User: Which surface does this antibody Fv cover on its target, a T9SS type A sorting domain-containing protein from Empedobacter?

Target: MLVIYNYQLNFKSPISIKIIDATGRMIKTINTENSNGSVNLSNLSTGFYVARFQDDNGNSVSHKFVLK

Starting design: VH: QVHLVQSGAEVKKPGASVKVSCKASGYTFDVDRMHWVRQAPGQRLEWMGWIIFLLDNTRYSQKFQDRVTITRDTSASTAYMELSSLRSEDTAVYYCALRRLLEPDIDIDIWGQGTMVTVSS VL: DIVMTQSPDSLAVSLGERATINCKSSQNLYDSLYKKNNLAWYQQKPGQPPKLLFYWASTRYSGVPDRFSGSGSGTDFTLTISSLQAEDVAVYYCHQSDVNSGTFGGGTKVEIK

The predicted pose of the binder on its target:
């Protein structure tokens, strides 16, 4: 089953994307030059997660989400 | 630069409660784990629990779970630890401490200055 | 709960000599997600909070002198000070941090002989 997290940011590239589980463990890391795109989460179990986005300029944002 | 500043020393009687605050400066709380650790005089460090600010998610040591409550106030960048039903053996220095997740995942590297709590009759 | 056992409880070492501190855990500390052993070492001096020396068993924290080294895997870990200096007099703790627990060893007090 394909599970996709879509994102759009107004950060400057490059961007580090970290997927963090409910206990604060970093389970996936993606580096991209794109301020919008998709992250494949098909190999993750159901539960609560955080997507943390950072650029090289110290900008960061975190978004909570649920995989069902 | 991240600094953790704790509330001042407390003297309490047995049976009372204590609430210790830990204010972060230079940091916006997010997915990092804020730990609470205590140390009785001459004793080893003892983990009490943690909170993740963004998630308001907590875990408690089995020893303390019936007496400890860890909370946060995100607008004040402050975490709190409340320990109830105090006994003389709860006399200790209480630390807040931050395990930063994102550069790279490391163990606890930022500690507050400690808060001495003395429980005596 | 994971039990962390340090040995020795105290250690007297002459300046410039080697100090060796051992830590044993009741459970394997290998983390399959991070592919590393989740074991840290701390130094604590009187009246101060602990300071991190090593994490993931052998990864040196920033600013820690080269005379310190961390090693080991599974259940057995070692902190070594190759040439003890006066400023190394402290209590040393190993620490494991599972998401549902965090356990410190009993500590090893290092003194100058």
């Amino acid at each position: 089953m394909l599970v996709i997290y879509n994102y759009q940011l107004n950060f400057k590239s490059p961007i580090s994307i970290k997927i963090i589980d409910a206990t604060g463990r970093m389970i996936k890391t993606i580096n991209t030059e794109n301020s919008n795109g998709s992250v494949n989460l098909s190999n993750l179990s159901t539960g609560f997660y955080v997507a943390r986005f950072q650029d090289d300029n110290g900008n960061s944002v975190s978004h909570k989400f649920v995989l069902k | 630069q991240v600094h953790l500043v704790q509330s001042g020393a407390e003297v309490k009687k047995p049976g009372a409660s204590v609430k210790v605050s830990c204010k972060a400066s230079g940091y916006t709380f997010d997915v990092d784990r804020m730990h609470w650790v205590r140390q009785a005089p001459g004793q080893r460090l003892e983990w009490m629990g943690w909170i993740i600010f963004l998630l308001d998610n907590t875990r408690y040591s089995q020893k303390f779970q019936d007496r400890v409550t860890i909370t946060r106030d995100t607008s004040a960048s402050t975490a709190y630890m409340e320990l109830s039903s105090l006994r003389s053996e709860d006399t200790a220095v209480y630390y807040c401490a931050l395990r930063r997740l994102l550069e790279p995942d490391i163990d606890i590297d930022i500690w507050g200055q400690g808060t001495m709590v003395t429980v005596s009759s | 709960d994971i039990v962390m056992t340090q040995s020795p409880d105290s250690l007297a070492v002459s300046l410039g000599e080697r100090a060796t501190i051992n830590c044993k855990s009741s459970q394997n500390l290998y983390d399959s997600l991070y592919k590393k052993n989740n074991l840290a070492w701390y130094q604590q001096k009187p009246g101060q909070p602990p300071k991190l020396l090593f994490y993931w068993a052998s990864t040196r924290y920033s600013g820690v002198p080269d005379r310190f080294s961390g090693s080991g895997s599974g259940t057995d870990f070692t902190l070594t000070i190759s040439s003890l200096q006066a400023e190394d007099v402290a209590v040393y703790y190993c620490h494991q941090s599972d998401v549902n627990s965090g356990t410190f060893g009993g500590g090893t007090k290092v003194e100058i002989k």

Reply: It covers the target loop from D21 to M26 and the neighbouring strands, where hydrophobic I20, I27 and V50 lie alongside basic R52 and K64. Binder residues are marked HC or LC for heavy or light chain, and numbered sequentially along each. All structures and outcomes here are computed predictions, and none comes from an assay.

User: In the first round, does HC D30E + HC L54F + LC D31S + LC V99D weaken or strengthen the grip?

Reply: It greatly weakens the predicted grip, so the start remains the current lead. There, HC D30 and LC D31 form salt bridges with target R52 and R25 respectively. HC L54 rests against target V50 and K64, and LC V99 against target T23 and R25. The variant has no reliable pose, and no single edit can be blamed.

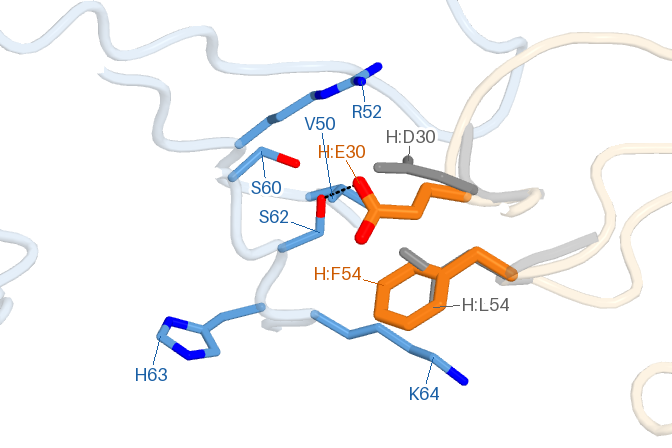
HC L54F and HC D30E near target V50, R52, S62 and K64, with old side chains gray, new ones orange and target residues blue. Throughout, dashed lines are the polar contacts of just the one model drawn; the text follows the consensus of the predictions, so the two can differ.

User: I need a binder at least as good as the current lead. Does HC R33Y + HC I52V + HC N57R + LC L33I clear that bar?

Reply: No, it is predicted to fall far short. In the lead, HC I52 sits against target T23, which HC R33 grazes. HC N57 hydrogen-bonds to the target A22 backbone, and LC L33 covers target R25 and I27. The fit around this loop may be disturbed, but the variant cannot be placed dependably.

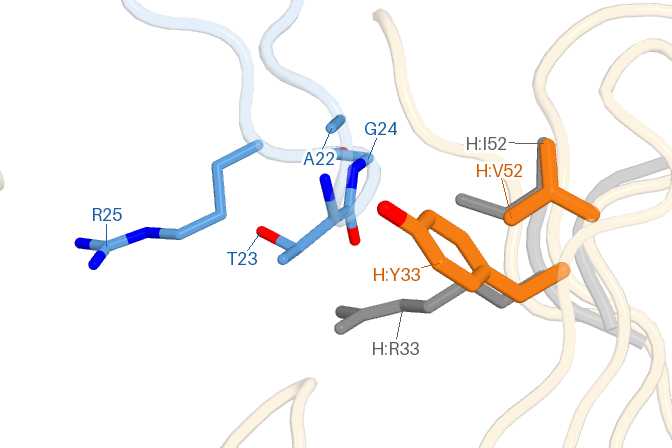
HC R33Y and HC I52V beside target A22 to R25, with the variant laid onto the earlier pose.

User: How would you describe the impact of HC D30Q + HC L102Y + HC D105L + LC V99N?

Reply: Negative, by the prediction, and the pose is uncertain. Glutamine lacks the charge that pairs HC D30 with target R52, and asparagine makes the contact at LC 99 polar. HC L102 and HC D105 have little or no contact beforehand, though their edits could also contribute.

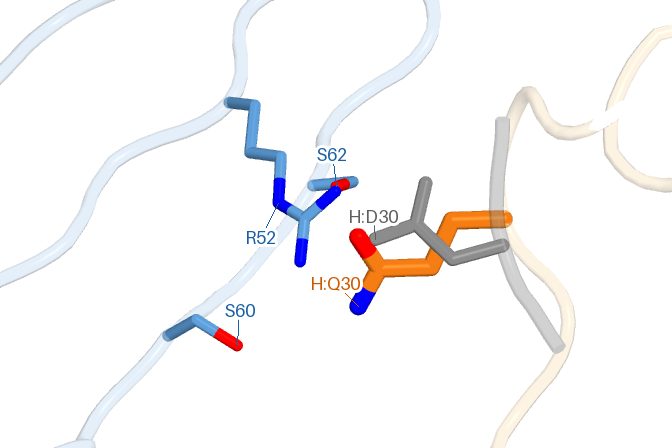
HC D30Q near target R52, S60 and S62.

User: Does HC R33H alone tend to improve or spoil binding?

Reply: It tends to spoil predicted binding badly, leaving no trustworthy pose. This CDR-H1 arginine only brushes target T23, so its contacts do not explain the loss. It may help shape the binding loops.

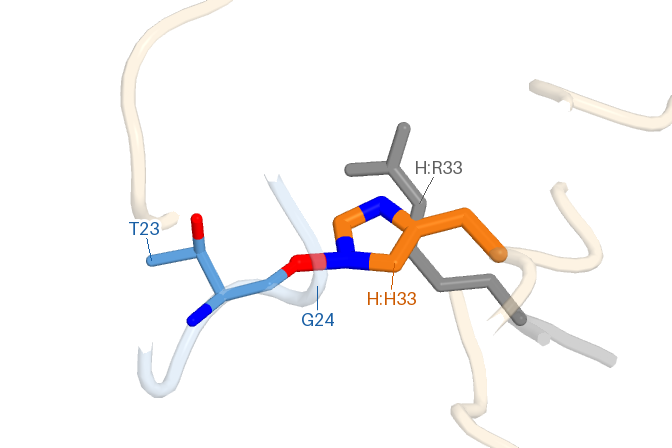
HC R33H beside target T23 and G24.

User: Does LC D31L loosen or tighten the grip?

Reply: It loosens the modelled grip. No clear pose emerges, but leucine cannot replace this CDR-L1 aspartate's salt bridge with target R25, which is the likely cost.

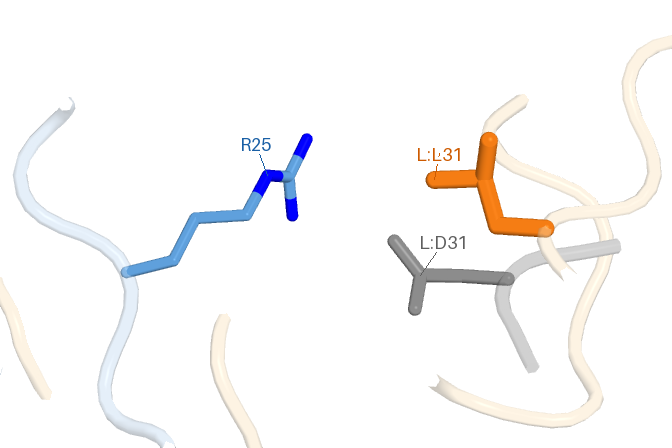
LC D31L beside target R25.

User: Does HC V31A + HC M34L + HC E103D + LC V99P at least match the current lead?

Reply: Yes, it is predicted to surpass it, and all four edits carry forward. HC A31 keeps the contact with target I20 and V50, and LC P99 keeps that with target T23 and R25. HC D103 just reaches target K18, HC 34 still has no steady contact, and HC D30 now nestles against target S62. A smaller side chain or stiffer loop may improve the fit, but no edit is isolated.

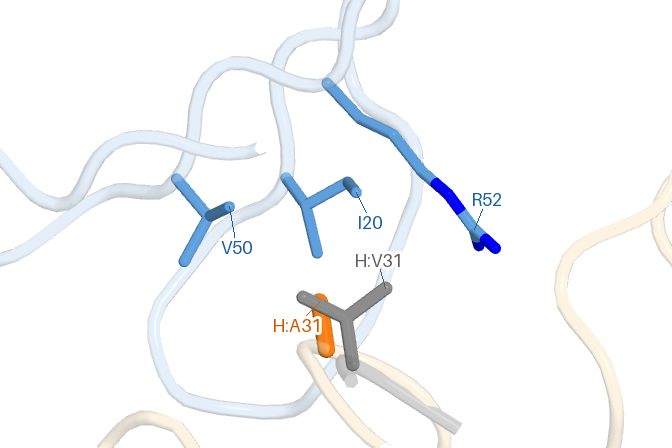
HC V31A near target I20, V50 and R52.

User: What is the impact of HC W50T?

Reply: Most likely negative, as computed. The CDR-H2 tryptophan lies against target T23, and the much smaller threonine loses that contact. New packing of HC I52 with target G24, and HC L101 with target R52, apparently does not compensate.

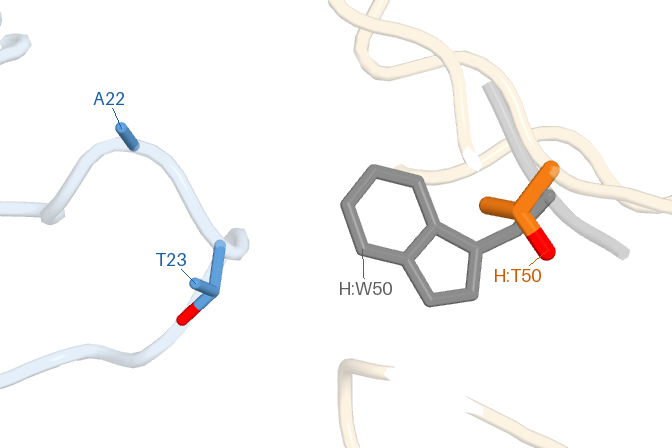
HC W50T beside target A22 and T23.

User: Does HC R59I improve or spoil binding?

Reply: It seems to do neither in the prediction, so the lead stays. The arginine only skims target T23 and isoleucine makes no lasting contact, suggesting that little depends on it.

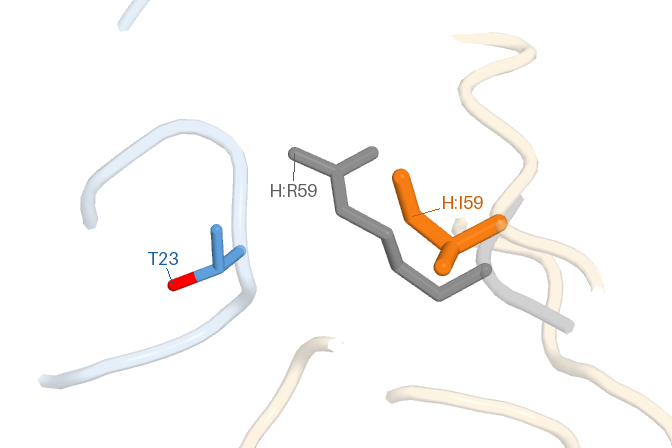
HC R59I near target T23.

User: Does HC L54Y + HC L55I + HC N57I + HC D103S weaken or strengthen the hold?

Reply: It weakens the predicted hold. HC Y54 adds a hydrogen bond to the target S62 backbone, but HC I55 loses target A22 and V50, keeping only K64. HC I57 trades its hydrogen bond for packing with target A22 and F48, while HC S103 still grazes target K18. The CDR-H2 losses plausibly outweigh the gains.

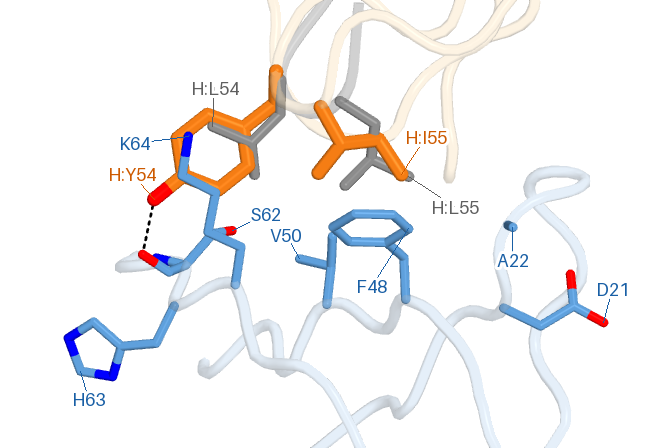
HC L54Y and HC L55I near target A22, V50, S62 and K64.

User: Is HC A31V + HC R33Q + LC Y34F + LC P99V at least as good as the current lead?

Reply: No, its computed binding falls far short, with no dependable pose. It reverses two accepted edits, removes the LC Y34 hydroxyl that can bond to the target M26 backbone, and replaces HC R33. That last change is suspect given HC R33H, but this round cannot separate them.

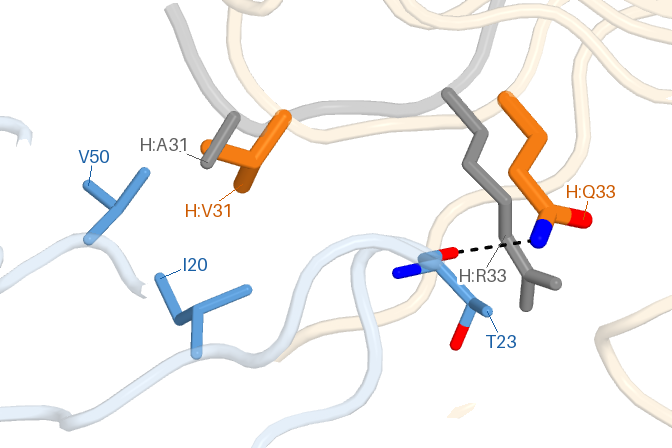
HC A31V and HC R33Q near target I20, T23 and V50.

User: How would you describe the impact of HC I106E?

Reply: Positive, by the prediction, and it becomes the current lead. The CDR-H3 isoleucine has no steady contact, whereas glutamate hydrogen-bonds to target Q54 and probably suits this basic surface. The gain comes although HC R100 nears the like-charged target R52, HC L101 leaves target I20 and M26, and HC D30 loses its packing with target S62.

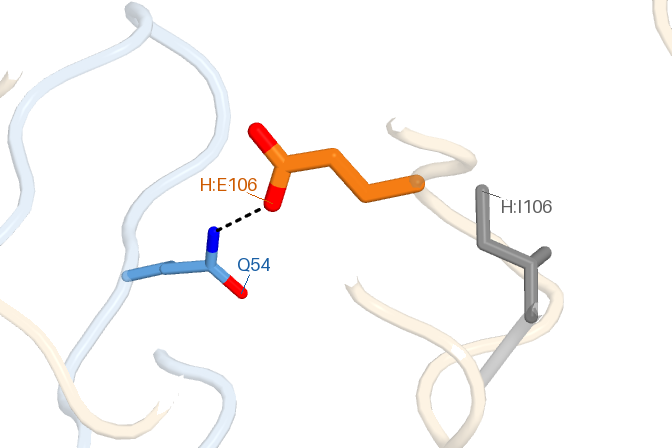
HC I106E beside target Q54, with the old binder laid onto the new pose.

User: Does HC E106L tend to improve or spoil binding?

Reply: It tends to spoil modelled binding. The bond to target Q54 goes, as does a salt bridge between HC D103 and target K18, although HC L101 regains target I20. Glutamate beats both hydrophobic residues here, suggesting that polarity or charge matters.

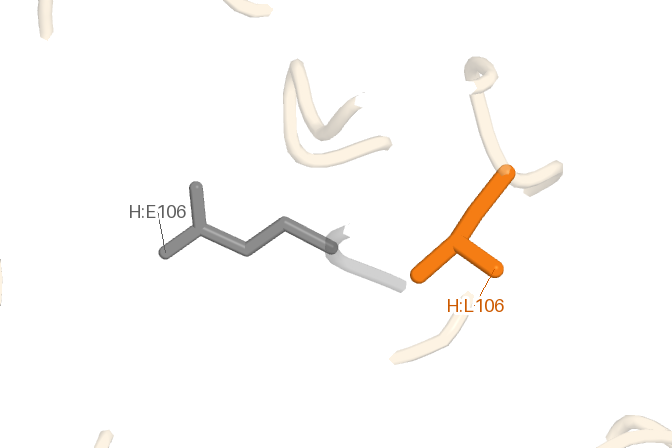
HC E106L, with the old binder laid onto the new pose and no target residue close enough to draw.

User: Does HC A31I + HC D32E + HC L55V + LC P99E weaken or strengthen the grip?

Reply: It is expected to weaken it greatly. HC I31 still meets target I20 and V50, HC E32 keeps the salt bridge with target R52, and LC E99 still meets target T23. HC V55 loses target A22 and V50, as isoleucine does. Leucine's shape may matter there, though the other edits could share the blame.

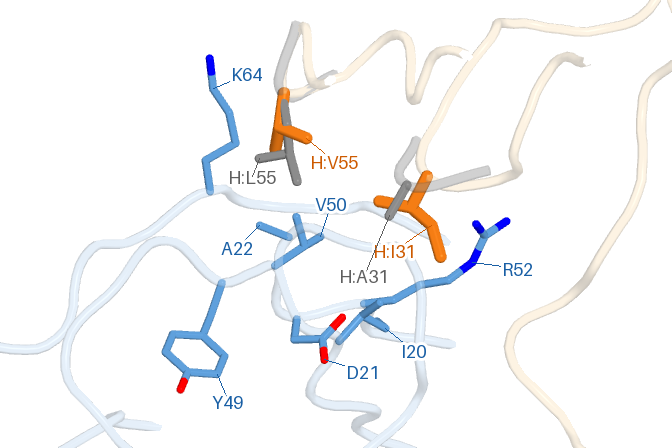
HC L55V and HC A31I near target I20, A22, V50 and K64.

User: Does LC Y34N meet the bar set by the current lead?

Reply: Yes, it roughly matches it in the prediction, but is not kept. The hydrogen bond to the target M26 backbone fades to a faint touch, while HC L102 gains contact with that methionine, perhaps compensating.

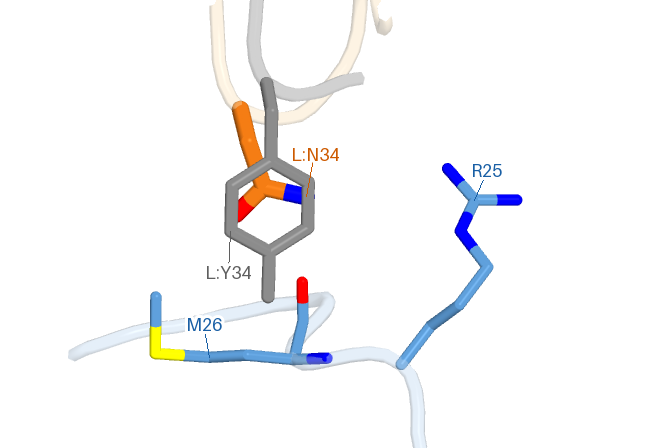
LC Y34N beside target R25 and M26.

User: What impact does HC L101D have?

Reply: A positive one, as modelled, and it carries forward. Neither side chain steadily touches the target, so the effect is probably indirect, through CDR-H3 shape or overall charge. HC L102 gains a backbone-to-backbone hydrogen bond with target M26, HC P104 settles against the same residue, and HC D105 forms a salt bridge with target K18. Meanwhile HC R33 loses a hydrogen bond to the target T23 backbone, and LC L33 leaves target R25.

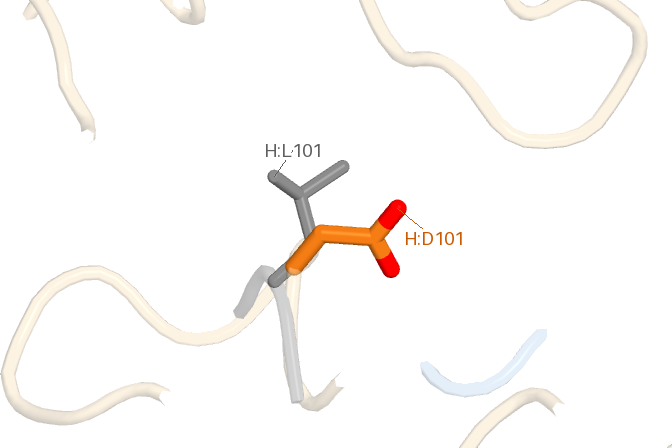
HC L101D, with no target residue close enough to draw.

User: Does LC Y34F improve or spoil binding?

Reply: Seemingly neither, as computed, so tyrosine stays. Phenylalanine keeps the ring against target R25 and M26 without the hydrogen bond. Together with LC Y34N, this suggests the bond is dispensable.

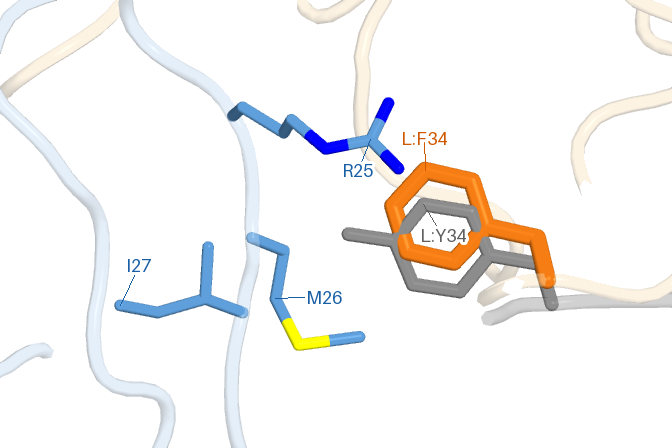
LC Y34F beside target R25, M26 and I27.

User: Which design is best overall?

Reply: The one carrying HC V31A + HC M34L + HC L101D + HC E103D + HC I106E + LC V99P. It is predicted to bind far better than the start, with a confidently modelled interface.

Final design: VH: QVHLVQSGAEVKKPGASVKVSCKASGYTFDADRLHWVRQAPGQRLEWMGWIIFLLDNTRYSQKFQDRVTITRDTSASTAYMELSSLRSEDTAVYYCALRRDLDPDEDIDIWGQGTMVTVSS VL: DIVMTQSPDSLAVSLGERATINCKSSQNLYDSLYKKNNLAWYQQKPGQPPKLLFYWASTRYSGVPDRFSGSGSGTDFTLTISSLQAEDVAVYYCHQSDPNSGTFGGGTKVEIK

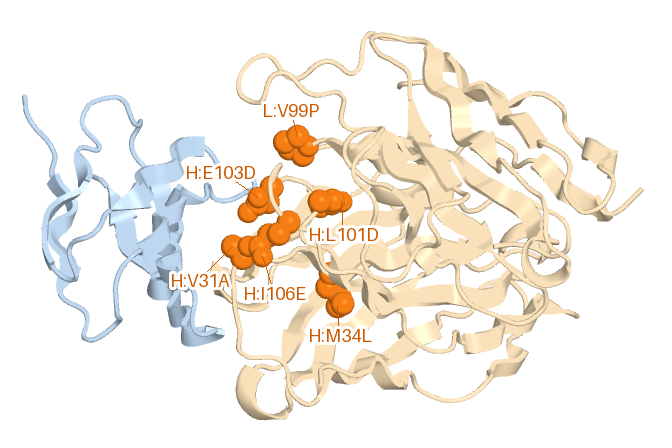
The whole final complex, with the target pale blue, the binder pale orange and side chains that differ from the start as orange spheres.

User: What does this target want from a binder?

Reply: The predictions favor acidic side chains facing its basic ones: HC D30, HC D32 and HC D103 at target R52; HC D103, HC D105 and HC E106 at target K18; and LC D31 at target R25. Aspartate is also favored at HC 101, despite having no steady contact.

They favor close nonpolar packing too, with small HC A31 on target I20 and V50, HC L55 across target A22, V50 and K64, and bulky HC W50 joining HC I52 and LC P99 on target T23. HC N57 and HC L102 hydrogen-bond to the target loop's backbone. Several of these preferences rest only on contacts or combined edits.

The predictions argue against replacing HC R33, shrinking HC W50, putting hydrophobic residues at LC 31 or HC 106 and, less certainly, putting beta-branched ones at HC 55. HC 59 and LC 34 tolerate the single edits tried.